# Edits to a minibinder against a Novosphingobium monooxygenase

The target was antibiotic biosynthesis monooxygenase from Novosphingobium.

Target sequence: MPIAIVGQFRIPVENLAAARPLMIAVIQASRAEAGCIEYNYAEDLLDPGLIRVSEIWESREHLAAHFKSAHMQRWIAERADLGLSSRQVTGFAAERGEPL

Starting 94-residue minibinder: QNNYYSEEEYRRRFSEFLREERREGVSESSQRAARRLFRRLIRVMRRFQRRGGSGSKLRVIQRFIRIVEENEDKLTPDQAFYLYPMIHQFLSNQ

Predicted structure:
């Protein structure tokens, strides 16, 4: 059963320049994982420092492997040092999507 | 607004997760490992916070993940899925 993830978090605006290469690295590493269908962080155009999250994983098992990965362990530490706050991330069990 | 939950809120949410599992037919005895593991993970985070966060955040994250991983065979997939993300919400900058 695929899992869709929707969420957001904040990085202090003064830390965004330092955060971007780190976010790029974790996005690239996550997209290379088995079972990663989508892995995206996007800066909100109207709210500097707000990062929108969207991910799709083939299964709960693939998502669990993602949480164990060395690149995620590093990113969790890095984003704490960058002052990440207001993290809200929700997973939804989902059937395969249809084009709209 | 900060969406990190206090330890008390995590205990409340974990209790609700366990109650929902029981409504779905999971026995209390089959939840024993998850309850024990949740308490152990809370102790790891409490120790980190008591030391004023002077240790490496990466080391705490690695320990947290290893603890869940070493006990994953005693958990249902739903229980493992609940426990792995806890670390995100205990490592706020304080």
């Amino acid at each position: 059963m695929p899992i869709a993830i929707v969420g957001q978090f904040r990085i202090p605006v003064e830390n965004l320049a330092a955060a971007r290469p780190l976010m790029i690295a974790v996005i690239q590493a996550s997209r290379a994982e088995a079972g990663c269908i989508e892995y995206n962080y996007a800066e909100d155009l109207l709210d500097p420092g707000l990062i929108r999250v969207s991910e799709i994983w083939e299964s709960r098992e693939h998502l669990a492997a993602h949480f164990k990965s060395a690149h995620m362990q590093r990113w969790i530490a890095e984003r704490a040092d960058l002052g990440l706050s207001s993290r809200q991330v929700t997973g939804f069990a989902a059937e395969r999507g249809e084009p709209l | 607004q900060n969406n990190y939950y206090s330890e008390e809120e995590y205990r409340r949410r974990f209790s609700e997760f366990l109650r929902e599992e029981r409504r779905e037919g999971v026995s209390e005895s089959s939840q024993r490992a998850a309850r024990r593991l949740f308490r152990r993970l809370i102790r790891v985070m409490r120790r980190f916070q008591r030391r004023g966060g002077s240790g490496s955040k990466l080391r705490v994250i690695q320990r947290f993940i290893r603890i869940v991983e070493e006990n994953e065979d005693k958990l249902t997939p739903d229980q493992a899925f609940y426990l792995y993300p806890m670390i995100h919400q205990f490592l706020s900058n304080q």

All structures and binding changes here were computed from modelled interfaces, and none was measured.

## 1. E72H+D78N

In comparison to the starting design, the first incumbent, the binder carrying E72H+D78N showed a large loss of predicted affinity. Binder Glu72 and Asp78, on helices 3 and 4, had formed salt bridges with target Lys68 and Arg60, respectively. The mutant had no reliable pose. Losing the negative charges probably mattered, though neither edit could be blamed individually.

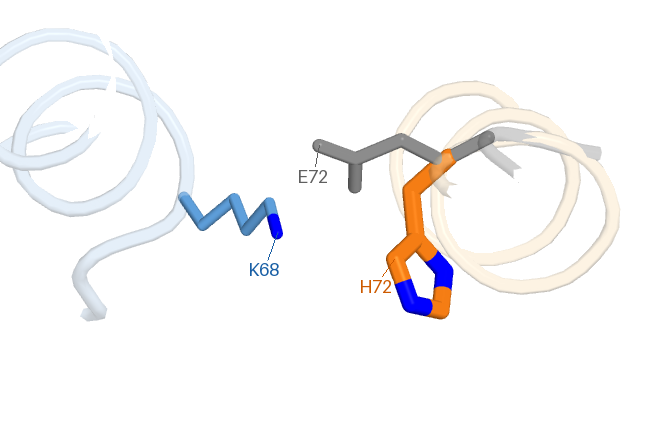
E72H near target Lys68, overlaid on the earlier design's pose, with the old side chain gray, the new one orange and target residues blue. Here and below, any dashes link polar atoms that lie close in one sampled model; the text goes by what most predictions agree on, which may be fewer bonds.

## 2. R50E

Carrying R50E, the binder was predicted to attach much more firmly, and this mutant became the incumbent. Neither arginine nor glutamate at this helix 2 position made lasting contact with the target. Elsewhere, binder Gln89 gained hydrogen bonds to target Arg87, while binder His88 exchanged a side-chain hydrogen bond to target Arg79 for one to the Phe67 backbone. Making an arginine-rich binder less positive may have eased its approach to a largely basic site, but no direct contact explained the gain.

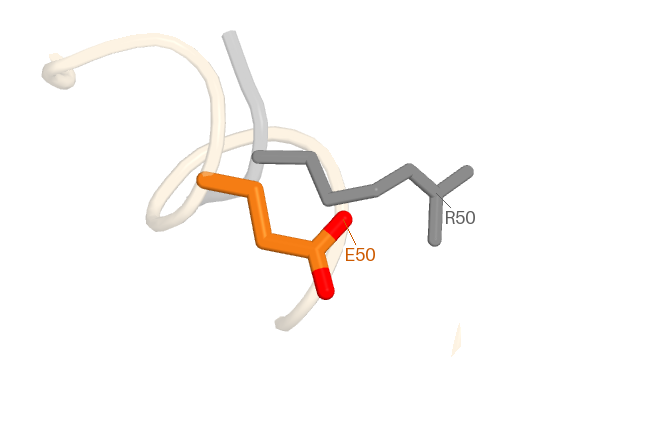
R50E, with no target residue near enough to be drawn.

## 3. I67L+H88Q

Versus the incumbent, the I67L+H88Q mutant was predicted to be about an equally good binder, and it was not retained. Binder position 67, on helix 3, stayed clear of the target. On helix 4, Gln88 gave up the histidine's contacts with target Phe67, kept its packing against Ile76, and added packing and a hydrogen bond with Arg87. These exchanges may have roughly cancelled.

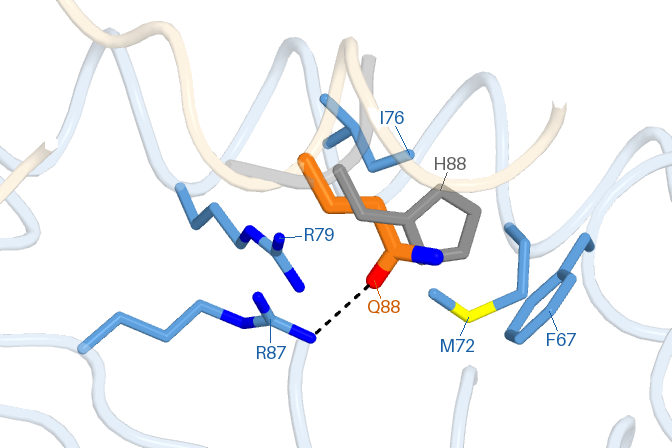
H88Q among target Phe67, Met72, Ile76, Arg79 and Arg87.

## 4. D78L

With D78L on the binder, predicted affinity decreased sharply relative to the incumbent. Leucine could not replace the salt bridge between binder Asp78 and target Arg60, and the model found no dependable pose. This single edit suggested that the charge pair helped anchor helix 4.

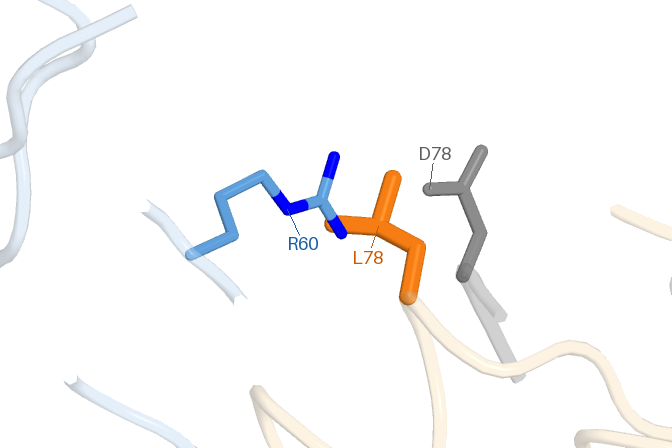
D78L beside target Arg60, overlaid on the earlier design's pose.

## 5. L58Y+S92P

Given L58Y+S92P, the model expected greatly diminished binding. On helix 3, binder Tyr58 kept the leucine's packing against target Gln73 and Arg74 and also reached Ala77, which binder Lys57 stopped touching. In the binder's tail, Pro92 lost the serine's faint contact with target Leu84 and Arg87. Either the bulky ring or the proline's restricted backbone could have been responsible.

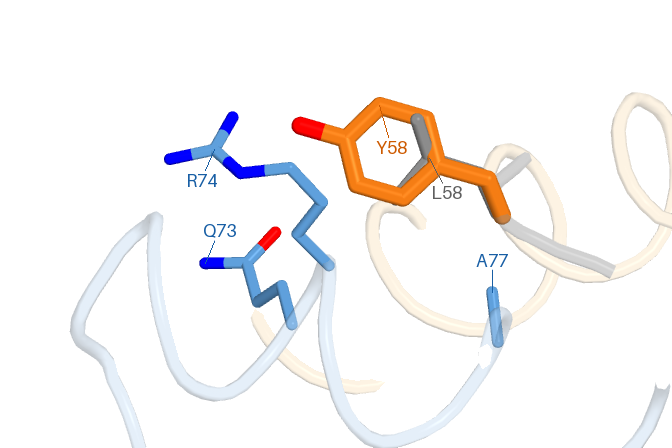
L58Y against target Gln73, Arg74 and Ala77.

## 6. L58F

The binder was changed by L58F alone, and severe impairment of binding was predicted. Binder Leu58 had rested against target Gln73 and Arg74, whereas phenylalanine left the pose uncertain. Taken with the tyrosine mutant, this suggested that a rigid aromatic ring fitted this helical surface less well than leucine.

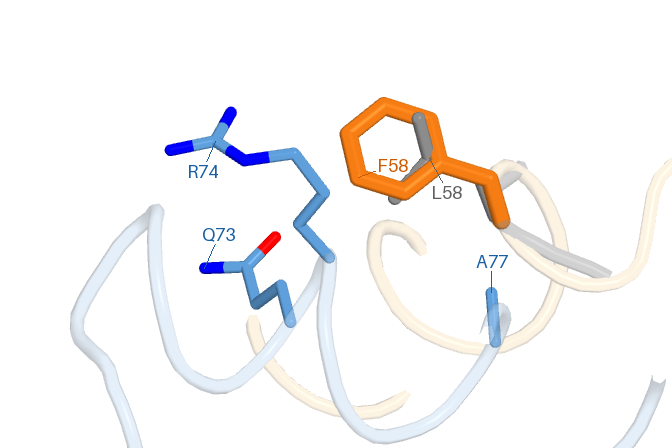
L58F near target Gln73, Arg74 and Ala77.

## 7. H88Q+Q89D

In comparison to the incumbent, the binder carrying H88Q+Q89D showed a gain in predicted affinity, and both edits were carried forward alongside R50E. Binder Gln88 left target Phe67, packed against Ile76 and Arg87, and hydrogen-bonded to Arg79 through both side chain and backbone. Binder Asp89 replaced the glutamine's hydrogen bonds and packing at target Arg87 with a salt bridge. Since H88Q had brought no gain when paired with I67L, the new charge pair was the likelier contributor.

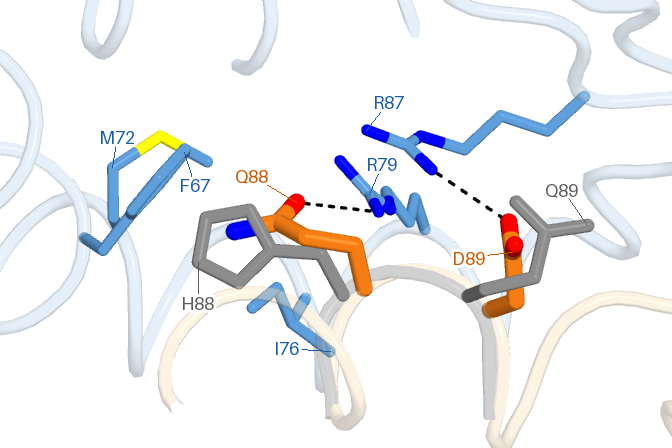
H88Q+Q89D with target Phe67, Met72, Ile76, Arg79 and Arg87.

## 8. I65S

Carrying I65S, the binder was expected to attach far less firmly. Binder Ile65, on helix 3, had packed against target Lys68 and Gln73, whose side chains offer nonpolar carbon beneath their polar tips. Serine was probably too small and polar to cover that surface, and no convincing pose emerged.

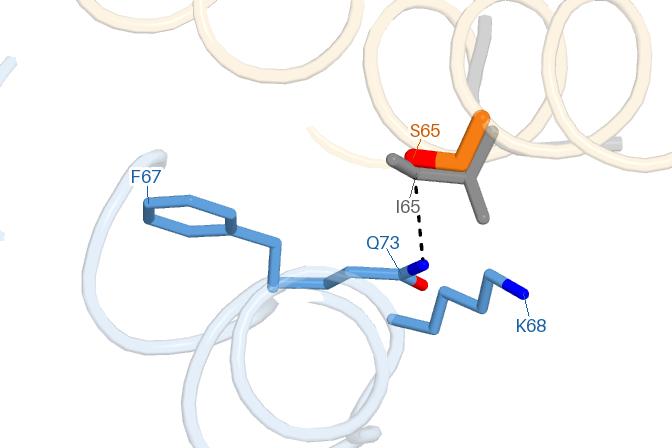
I65S near target Phe67, Lys68 and Gln73.

## 9. Q88Y

Versus the incumbent, the Q88Y mutant was predicted to be much the weaker binder. Binder Tyr88 packed against target Phe67 and Ile76 and hydrogen-bonded to the Phe67 backbone, but lost the glutamine's contacts with Arg79 and Arg87. Also gone were the salt bridge from binder Asp89 and the backbone pairing of binder Asn93 with target Leu84. The ring, larger than the histidine tolerated earlier, seemed to have displaced its neighbours from the target loop.

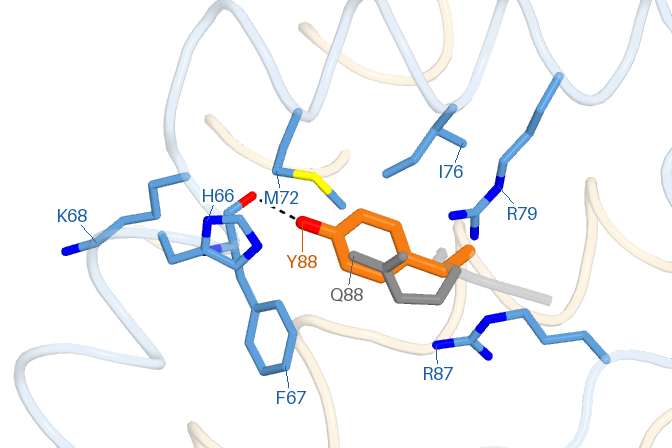
Q88Y surrounded by target His66, Phe67, Lys68, Met72, Ile76, Arg79 and Arg87.

## 10. I61F+S92I

With I61F+S92I on the binder, computed affinity fell far below the incumbent's. Binder Ile61 had fitted against target Gln73, Ile76 and Ala77, while binder Ser92 had only grazed Leu84 and Arg87. The mutant could not be placed with confidence. Crowding at the well-packed position 61 was plausible, but the edits were not separated.

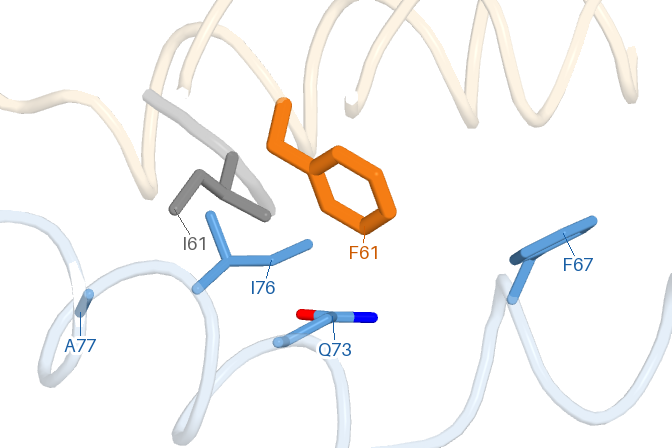
I61F near target Phe67, Gln73, Ile76 and Ala77.

## 11. I61L

Given I61L, the model expected sharply diminished binding and offered no trustworthy pose. Leucine matches isoleucine in size and is similarly nonpolar, but branches one carbon farther from the backbone. The fit of binder Ile61 against target Gln73, Ile76 and Ala77 therefore appeared to depend on its exact shape.

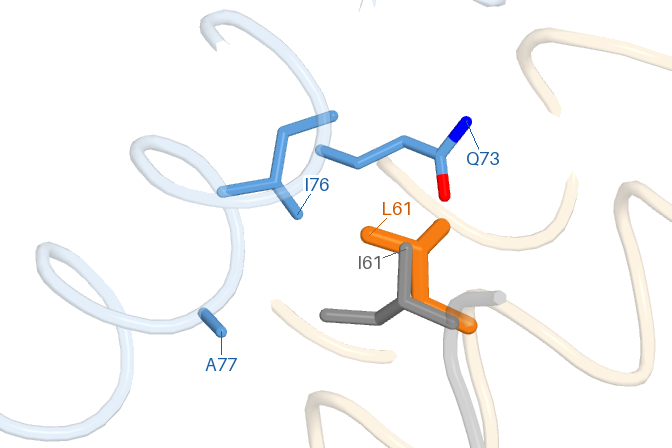
I61L beside target Gln73, Ile76 and Ala77.

## 12. D78K

The binder was changed by D78K, and a large impairment of binding followed in the model. Binder Lys78 made no persistent target contact, and a new hydrogen bond from binder Gln88 to target Arg87 did not compensate. Lysine removed the salt bridge to target Arg60 and may also have repelled that residue. Asparagine, leucine and lysine all lacked the negative charge this position seemed to need.

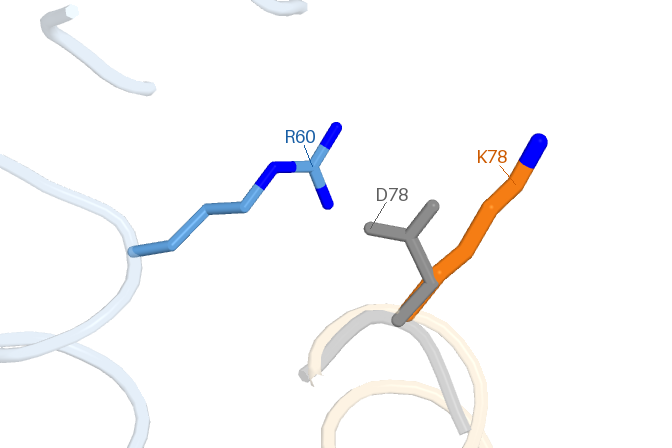
D78K near target Arg60.

## 13. D89Q

In comparison to the incumbent, the binder carrying D89Q showed a steep loss of predicted affinity. The restored glutamine only brushed target Arg87, with which the aspartate had formed a salt bridge. Binder Gln88 and Ser92 gained contacts with that arginine, but binder Leu91 left target Ala80 and binder Asn93 lost its backbone bond to target Leu84. This reversion isolated the value of Asp89 beside Gln88 and suggested that the salt bridge also helped seat the tail.

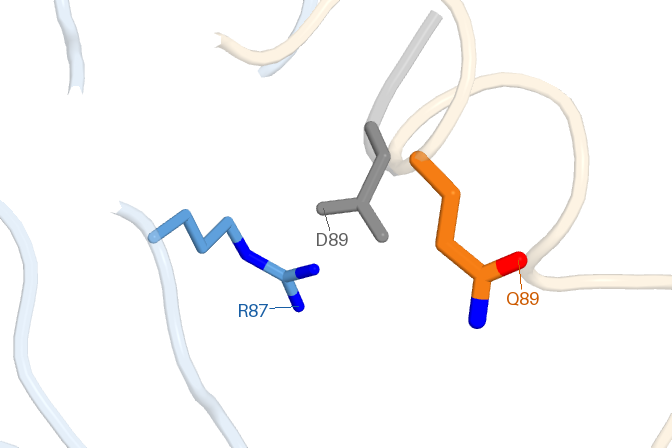
D89Q beside target Arg87.

## 14. N93R

Carrying N93R, the binder was predicted to attach more firmly, and the mutant became the incumbent. In the binder's tail, Arg93 kept the asparagine's backbone hydrogen bonds with target Leu84 and Ser86 and its packing against Ser85. The only addition was packing between binder Lys57 and target Asp81. Backbone pairing can accommodate different side chains, but the contacts did not explain the preference for arginine.

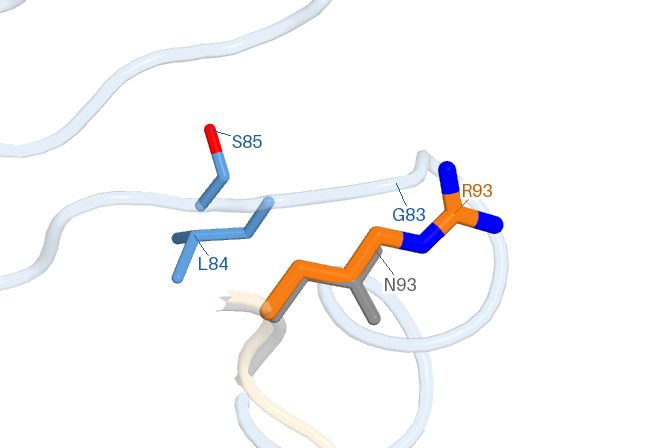
N93R alongside target Gly83, Leu84 and Ser85.

## 15. I65W+P85I

Versus the incumbent, the I65W+P85I mutant was expected to be by far the weaker binder. Binder Ile65 had lain against target Lys68 and Gln73, and binder Pro85, on helix 4, against target Phe67. No reliable pose remained. Tryptophan may have been too bulky, or replacing proline may have reshaped helix 4.

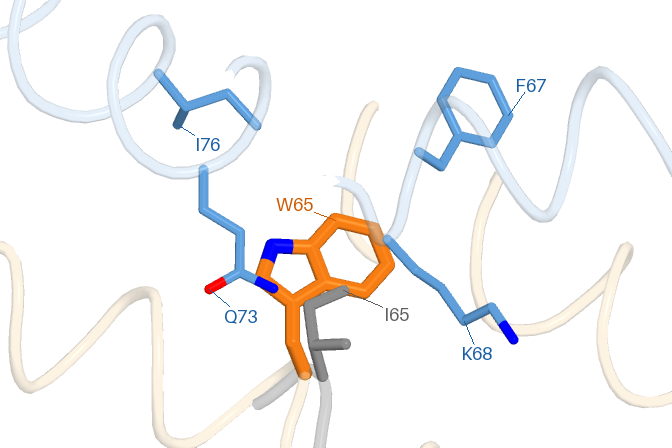
I65W near target Phe67, Lys68, Gln73 and Ile76.

## 16. I65T

With I65T on the binder, predicted affinity decreased relative to the incumbent, though less drastically than with serine. Binder Thr65 still packed against target Lys68, but met Gln73 with a hydrogen bond instead of packing. Threonine branches like isoleucine, which probably preserved part of the fit, while the hydrogen bond apparently did not repay the lost nonpolar contact.

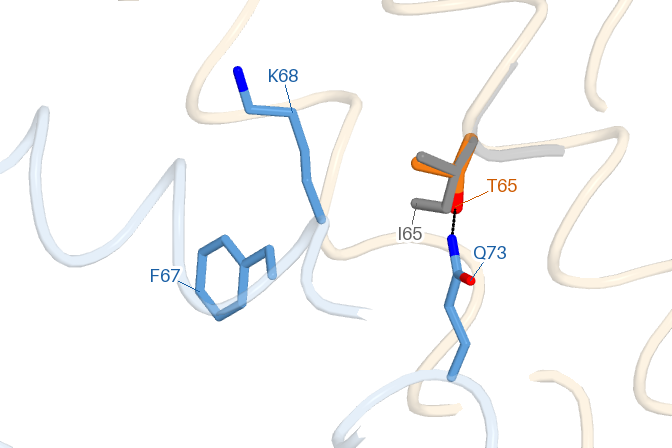
I65T beside target Phe67, Lys68 and Gln73.

## What the target wanted

The best design carried R50E+H88Q+Q89D+N93R. It had a confidently modelled interface and was predicted to bind far better than the starting design.

Final sequence: QNNYYSEEEYRRRFSEFLREERREGVSESSQRAARRLFRRLIRVMRRFQERGGSGSKLRVIQRFIRIVEENEDKLTPDQAFYLYPMIQDFLSRQ

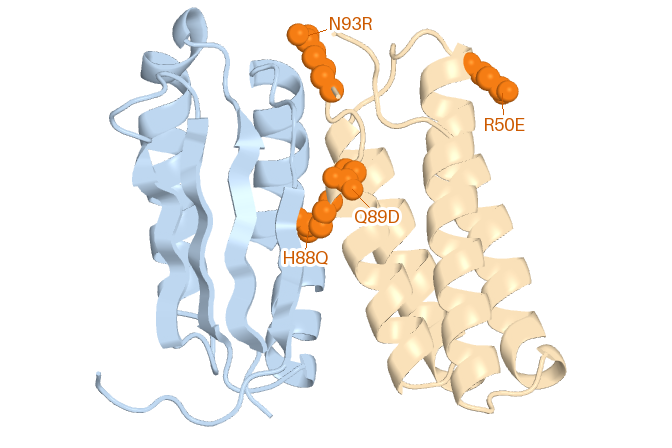
The final complex, with the target pale blue, the binder pale orange and side chains that differ from the start as orange spheres.

The predictions favored acidic binder residues opposite the target's basic ones: Asp78 against Arg60 and Asp89 against Arg87. Binder Glu72 paired similarly with target Lys68, although it was never edited alone. Glutamate was also preferred to arginine at binder position 50, away from the interface.

On binder helix 3, they favored closely fitting aliphatic side chains, with Leu58, Ile61 and Ile65 covering the target surface from Lys68 to Ala77. On helix 4, Gln88 beside Asp89 engaged target Ile76, Arg79 and Arg87, and the tail, preferably with Arg93, paired with the backbone of target Leu84 and Ser86. Binder Phe81, Tyr84 and Pro85 packed around target Phe67, and binder Lys57 formed a salt bridge with target Asp81, but none was tested individually.

The predictions argued against removing the negative charge at binder positions 78 or 89, placing aromatic rings at 58 or tyrosine at 88, and using small polar residues at 65. At position 61, even leucine was a poor substitute for isoleucine.